# Editing a helical minibinder against Psychrosphaera FliT

The starting design was an 89-residue minibinder that laid its long first helix across the helices of flagellar protein FliT from Psychrosphaera. Its second helix contributed a smaller, mostly polar set of contacts.

Target sequence: MITLDTLKQDFKSALESAEAERIQQVLESFDKTCRLLIEQEDDVNNKKIIIEACLQLQKNWELQIIQLKAKVKGELADIRNNGKKIKKYLTSY

Starting design: MEEEFREALKSIAKIAYNLARRYIRLQKELAKVLAETGEYSRIPEAKRDVKEFFIRFLEDNKEELSEEYIREVAEEYRSFLELVRELLQ

The predicted pose of the binder on its target:
Amino acid sequence: MITLDTLKQDFKSALESAEAERIQQVLESFDKTCRLLIEQEDDVNNKKIIIEACLQLQKNWELQIIQLKAKVKGELADIRNNGKKIKKYLTSY
Amino acid sequence: MEEEFREALKSIAKIAYNLARRYIRLQKELAKVLAETGEYSRIPEAKRDVKEFFIRFLEDNKEELSEEYIREVAEEYRSFLELVRELLQ
């Protein structure tokens, strides 16, 4: 049984790997888990709690994706601005 | 090497696109539940949150996403606005 806590840990691990396929697989599991939890809940107040928990996780993950994008953009800028670093690395061989 | 980072940016933007659709869908489910519980005052709060999210999503991702992906998120947003209108009459 996949729980929201398990998905939180899986997403953190996938993000650290920086592998897009792993991140997408966790997001597919998140979508499936959220739909199941919402569909199976008959009490409207419990359903609201579940939806709010899903939204909190979604919000946290959106922030982490923004941070990942900023990191990748920074690395691209470094490559463009630091040709000397690349040449130094190559000449070390 | 630069191409690898450009492809990574496109992959990240596609992840953001999928997250955006899910966020808006969850907010639609929340609005329905808020109406069912009589918490109508929270629906305008959700509307403001989704608007701010959509504006930020466009600013952050428009350069990496195809027009079709952007249109799909915009369609989810329009569907959300229609739902809110119906719930608030």
């Amino acid at each position: 049984m996949i729980t929201l806590d398990t998905l939180k840990q899986d997403f953190k691990s996938a993000l650290e790997s920086a592998e897009a396929e792993r991140i997408q697989q966790v997001l597919e599991s998140f979508d499936k888990t959220c739909r199941l939890l919402i569909e199976q809940e008959d009490d409207v107040n419990n359903k609201k709690i579940i939806i709010e928990a899903c939204l909190q996780l979604q919000k946290n993950w959106e922030l982490q994706i923004i941070q990942l994008k900023a990191k990748v953009k920074g690395e691209l800028a470094d490559i463009r601005n630091n040709g000397k670093k690349i040449k130094k690395y190559l000449t070390s061989y | 090497m630069e191409e690898e980072f450009r492809e990574a940016l496109k992959s990240i933007a596609k992840i953001a696109y999928n997250l955006a659709r899910r966020y808006i869908r969850l907010q639609k489910e929340l609005a329905k539940v808020l109406a069912e519980t009589g918490e109508y005052s929270r629906i305008p709060e959700a509307k403001r949150d989704v608007k701010e999210f959509f504006i930020r999503f466009l600013e952050d991702n428009k350069e990496e996403l195809s027009e079709e992906y952007i249109r799909e998120v915009a369609e989810e947003y329009r569907s959300f606005l229609e739902l809110v209108r119906e719930l608030l009459q």

Binder Phe5, Leu9 and Ile12 packed around target Val72. Further along, binder Ile15 and Leu19 met target Ile65, while binder Leu26, Leu30 and Val33 covered the patch around target Ile51 and Leu55.

All structures and binding outcomes here were computed, not measured. Each step edited the binder and was compared with the current lead, the best design up to that point.

## Step 1: Ile15Ala/Tyr23Gln

Ile15Ala/Tyr23Gln left predicted binding unchanged. In the first helix, the small alanine kept target Ile23 but lost Ala20 and Ile65. Glutamine exchanged the tyrosine's packing on target Leu55 and Gln58 for a backbone hydrogen bond with Gln58. The starting design remained the current lead.

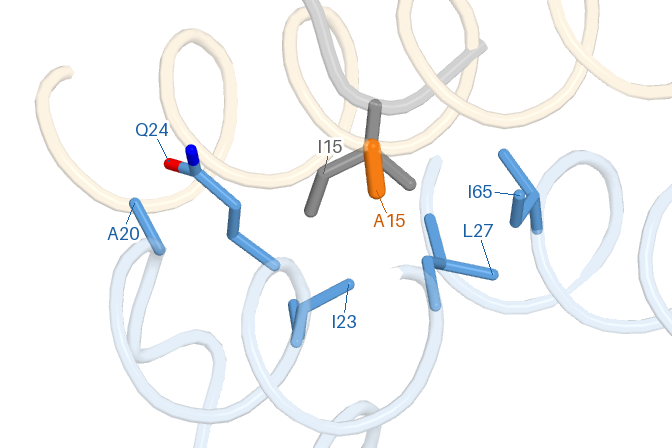
Ile15Ala near target Ala20, Ile23 and Ile65, with the old side chain gray, the new one orange and target residues blue. The close-ups each come from a single predicted structure, whose polar contacts are dashed; the discussion ignores those that don't recur across predictions.

## Step 2: Asn18Thr

Asn18Thr improved predicted binding. The asparagine, midway along the first helix, had made no steady contact with FliT. Threonine hydrogen-bonded to target Gln24 and packed against target Leu27. Its hydroxyl and methyl groups probably suited this pairing of polar and hydrophobic neighbors. This design became the current lead.

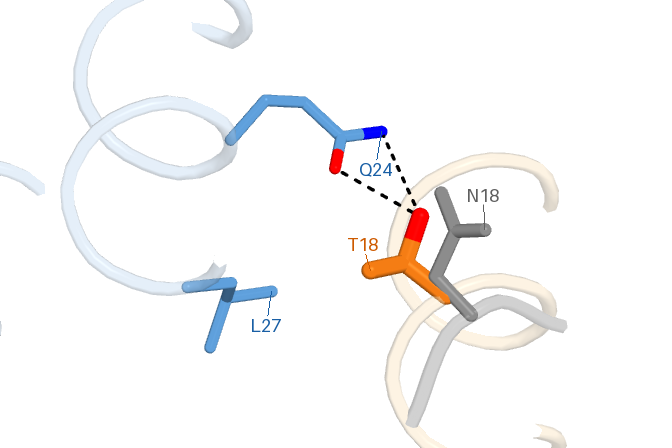
Asn18Thr beside target Gln24 and Leu27.

## Step 3: Thr37Leu

With Thr37Leu, the model found binding about as likely as before. At the end of the first helix, the longer leucine kept target Val44 and also reached Lys48. Binder Val33 lost its own contact with Val44, possibly offsetting the gain. The edit was dropped.

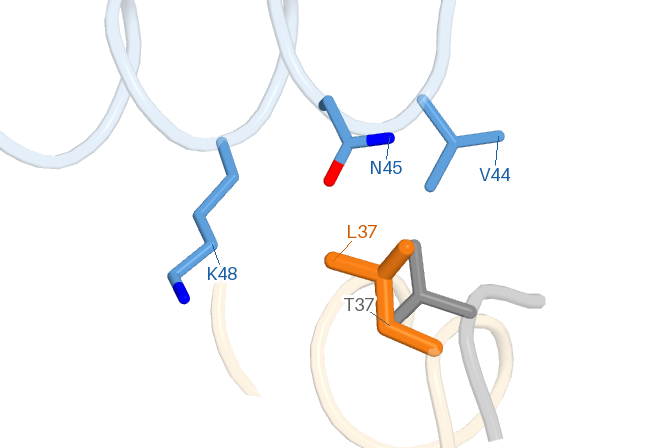
Thr37Leu near target Val44, Asn45 and Lys48.

## Step 4: Phe5Lys/Leu9Ile

Predicted binding held steady after Phe5Lys/Leu9Ile. Lysine preserved the ring's packing on target Val72, Glu75, Leu76 and Ile79, presumably through its long hydrocarbon stem, and formed a salt bridge with Glu75. Isoleucine added target Lys69 and Leu76 to the leucine's partners. These extra contacts brought no net advantage, and neither edit was kept.

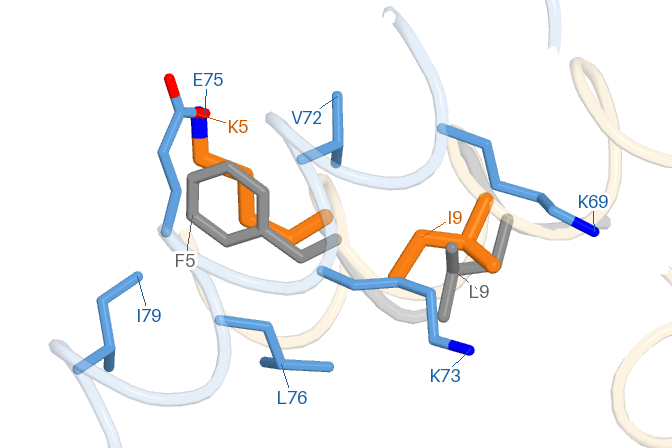
Phe5Lys/Leu9Ile against target Lys69, Val72, Glu75 and Leu76.

## Step 5: Ile15Val/Tyr23Arg

Ile15Val/Tyr23Arg made no appreciable difference to predicted binding. Valine retained most of the isoleucine's packing but lost target Ala20. Arginine left target Leu55 and formed a salt bridge with Glu62, while also approaching the positive Lys59, so attraction and repulsion may have balanced. The current lead stood.

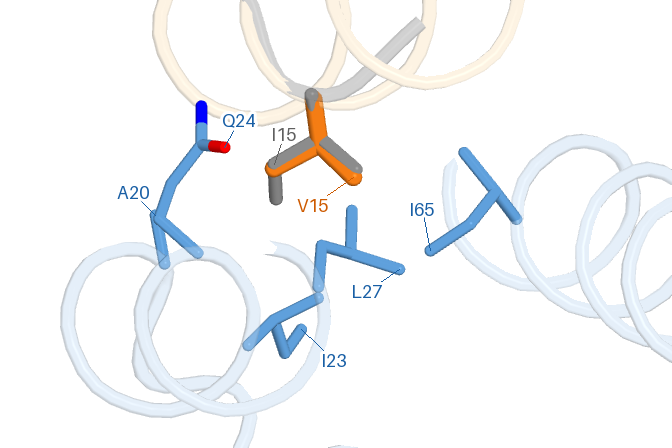
Ile15Val near target Ala20, Ile23, Gln24 and Ile65.

## Step 6: Glu64Ala

Glu64Ala left predicted binding where it was. The alanine removed a salt bridge from the second helix to target Lys69 and made no steady contact of its own. That bridge appeared dispensable, as exposed ion pairs often are. The edit was not adopted.

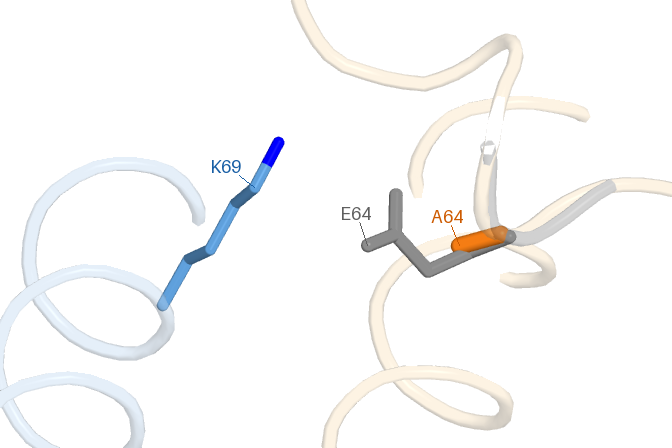
Glu64Ala near target Lys69.

## Step 7: Gln27Arg

The Gln27Arg design was no more likely to bind, by the model. Both side chains rested on target Leu55, and the added charge found no partner on FliT. Glutamine stayed.

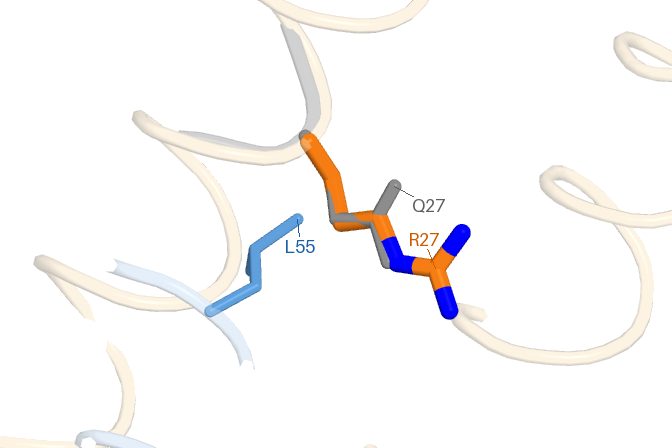
Gln27Arg beside target Leu55.

## Step 8: Phe5Met/Thr37Leu

For Phe5Met/Thr37Leu, predicted binding was unchanged. Flexible methionine covered most of the phenylalanine's patch but missed target Ile79. Leucine again reached target Lys48 while binder Val33 lost target Val44. Both edits were discarded.

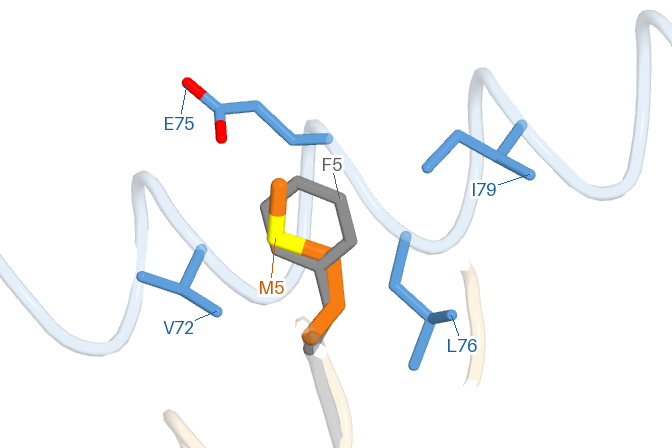
Phe5Met against target Val72, Glu75, Leu76 and Ile79.

## Step 9: Ala13Ser/Arg22Gln

Ala13Ser/Arg22Gln made the design more likely to bind, by the model. The alanine had lacked a steady partner, whereas serine hydrogen-bonded to target Lys69. Glutamine preserved the arginine's hydrogen bond to the backbone of target Leu27, but gave up packing on Leu27 and Asp31 and the salt bridge with Asp31.

The serine's new bond could explain the gain, as could a shorter side chain at position 22 with less freedom to lose on binding. Neither edit was tested alone, so the credit could not be divided. Both entered the current lead.

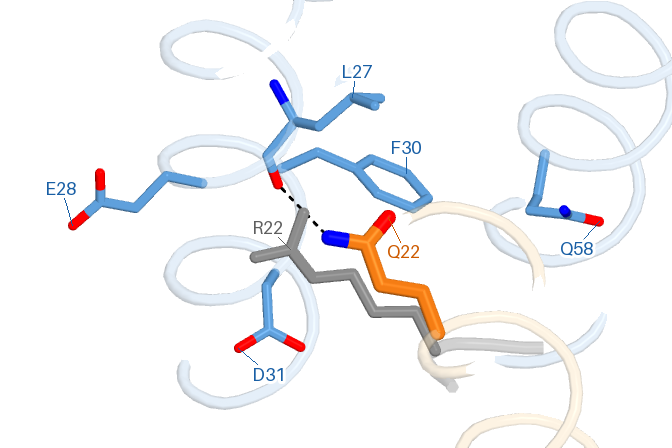
Arg22Gln near target Leu27, Phe30 and Asp31.

## Step 10: Glu39Asp/Glu64Gln

Glu39Asp/Glu64Gln did not shift predicted binding. In the loop after the first helix, the shorter aspartate still formed a salt bridge with target Lys48. Glutamine replaced the bridge to target Lys69 with a hydrogen bond, again suggesting that position 64 needed no charge. Neither was retained.

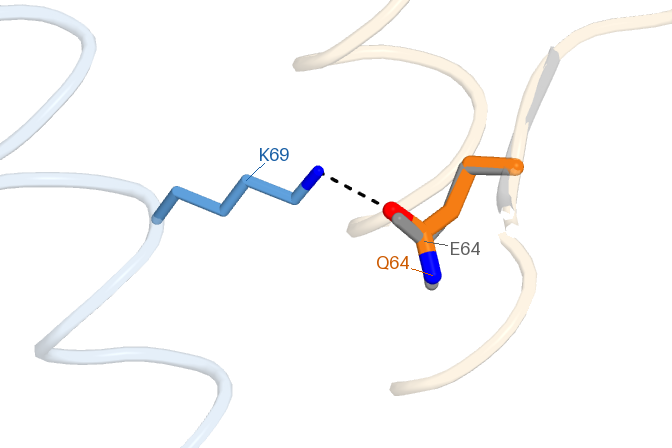
Glu64Gln beside target Lys69.

## Step 11: Leu9Ile

On its own, Leu9Ile gave unchanged predicted binding. The leucine in the current lead touched target Lys69, Val72 and Lys73, and isoleucine kept the latter pair. Either hydrophobic shape seemed adequate, and leucine remained.

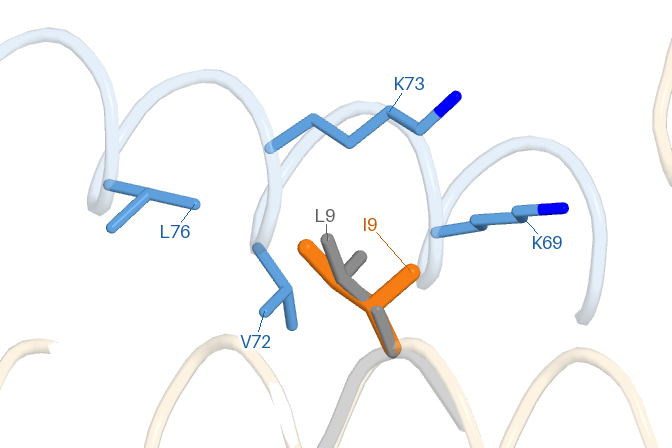
Leu9Ile near target Lys69, Val72 and Lys73.

## Step 12: Leu9Ile/Ser11Glu

Predicted binding stayed level with Leu9Ile/Ser11Glu. Isoleucine behaved as in the previous step. The longer glutamate packed on target Ala20, which serine had only grazed, but it formed no salt bridge. The pair was set aside.

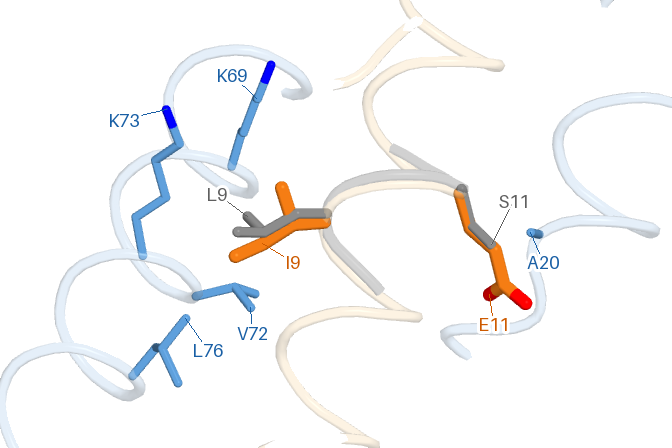
Leu9Ile/Ser11Glu near target Ala20, Val72 and Lys73.

## Step 13: Gln27Asn/Asp60Gly

Gln27Asn/Asp60Gly neither improved nor reduced predicted binding. Asparagine still reached target Leu55. In the second helix, glycine kept the backbone hydrogen bond to target Lys69, which required no side chain at position 60. The current lead was retained.

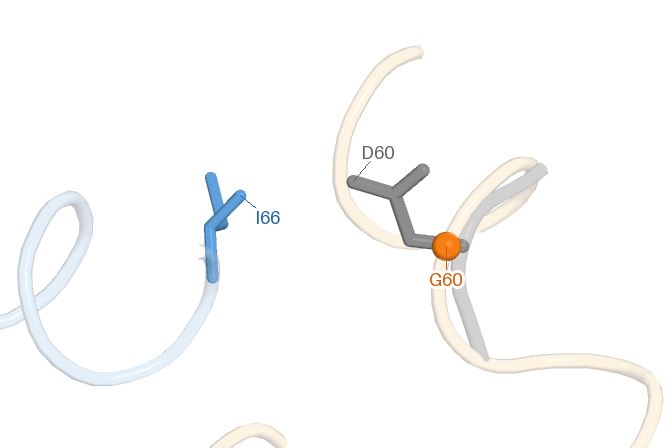
Asp60Gly near target Ile66.

## Step 14: Gln22Glu

Gln22Glu left the modelled likelihood of binding about the same. Glutamate lost the hydrogen bond to the backbone of target Leu27, having no side-chain donor, and packed on target Leu27, Phe30 and Asp31 instead. That packing may have compensated for both the lost bond and the like charge of Asp31. Glutamine was kept.

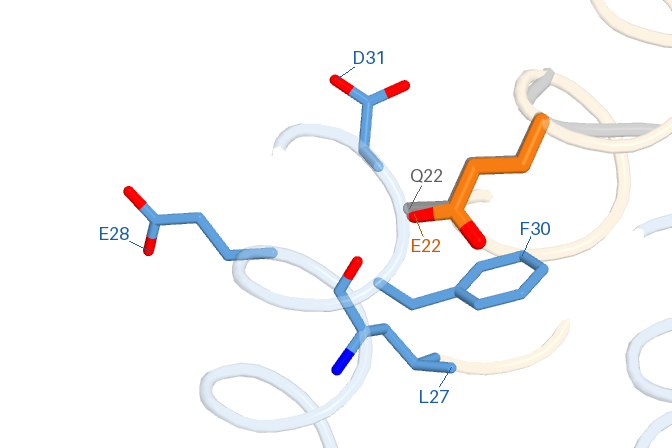
Gln22Glu near target Leu27, Phe30 and Asp31.

## Step 15: Arg6Met/Tyr23Glu

After Arg6Met/Tyr23Glu, predicted binding was essentially the same. Methionine removed a positive charge near target Arg80 and packed on Leu76. Glutamate left target Leu55 and mirrored the arginine of step 5, pairing with target Lys59 while sitting near the negative Glu62. Either charge at position 23 thus met an opposing influence. Neither edit went forward.

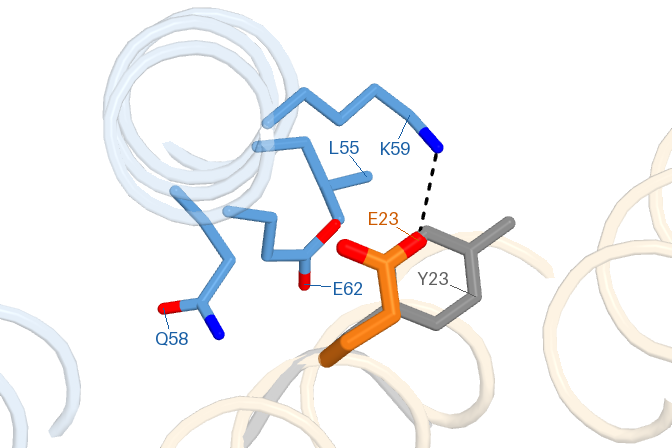
Tyr23Glu among target Leu55, Gln58, Lys59 and Glu62.

## Step 16: Ala20Val/Glu36His

Ala20Val/Glu36His had no clear effect on predicted binding. Binder position 20 made no steady target contact with either residue, and histidine leaned on target Val44 much as glutamate had. The current lead did not change.

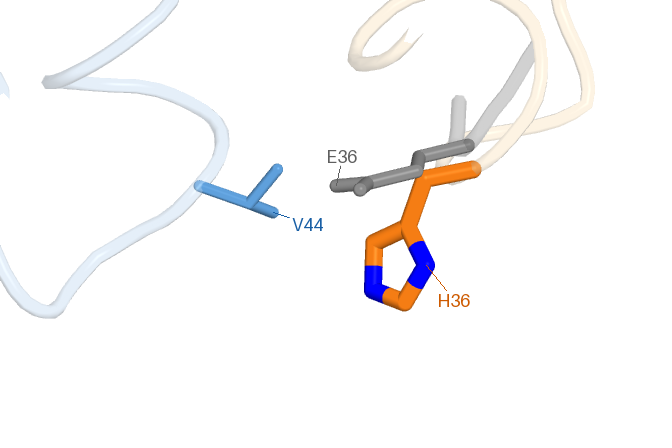
Glu36His beside target Val44.

## Step 17: Gln27Met

The model rated Gln27Met as about equally likely to bind. Methionine offered target Leu55 a more hydrophobic neighbor than glutamine, but reached nothing new. It was not carried forward.

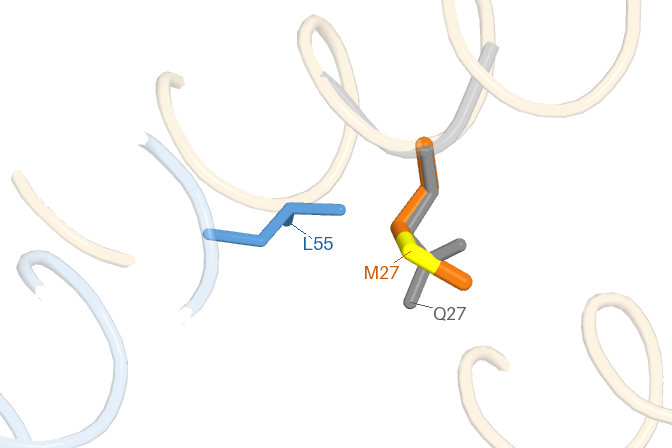
Gln27Met beside target Leu55.

## Step 18: Arg25Gln/Gln27Tyr

With Arg25Gln/Gln27Tyr, predicted binding was unchanged. Glutamine turned a like-charge encounter with target Arg35 into a hydrogen bond, and tyrosine packed on target Leu55 like the other residues tried there. The contacts did not explain why relieving the repulsion brought no gain. Both edits were left out.

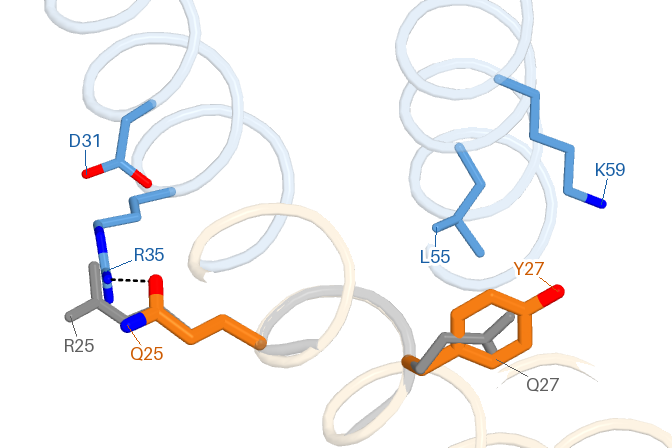
Arg25Gln/Gln27Tyr near target Asp31, Arg35, Leu55 and Lys59.

## The resulting design

The best design came from step 9 and carried Ala13Ser/Asn18Thr/Arg22Gln. Its predicted binding was greatly improved over the start, and its interface was modelled with confidence.

Final design: MEEEFREALKSISKIAYTLARQYIRLQKELAKVLAETGEYSRIPEAKRDVKEFFIRFLEDNKEELSEEYIREVAEEYRSFLELVRELLQ

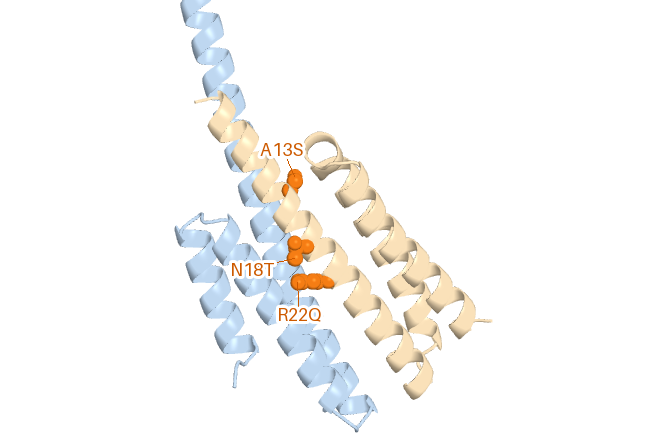
The final complex, with the target pale blue, the binder pale orange and side chains that differ from the start as orange spheres.

## What FliT wants from a binder

The predictions favored a long helix with a largely hydrophobic face. Binder Phe5, Leu9 and Ile12 covered the region around target Val72, Ile15 and Leu19 met target Ile65, and Leu26, Leu30 and Val33 covered target Ile51 and Leu55 between them. Positions 5, 9 and 15 tolerated substitutes, while the others in this set were never varied.

Along that face, the predictions favored compact, neutral side chains that could hydrogen-bond. The clearest case was Thr18, beside target Gln24 and Leu27. Ser13, facing target Lys69, and Gln22, facing the backbone of target Leu27, were favored as a pair, although glutamate served about equally at position 22.

No step reduced predicted binding, so the things to avoid were unproductive choices. Varying position 27, enlarging position 37, charging position 23, and adding salt bridges or relieving like charges at the edges gave no predicted gain in the combinations tried. Both improving steps gave a previously idle position on the first helix a small hydroxyl-bearing side chain with a partner on FliT.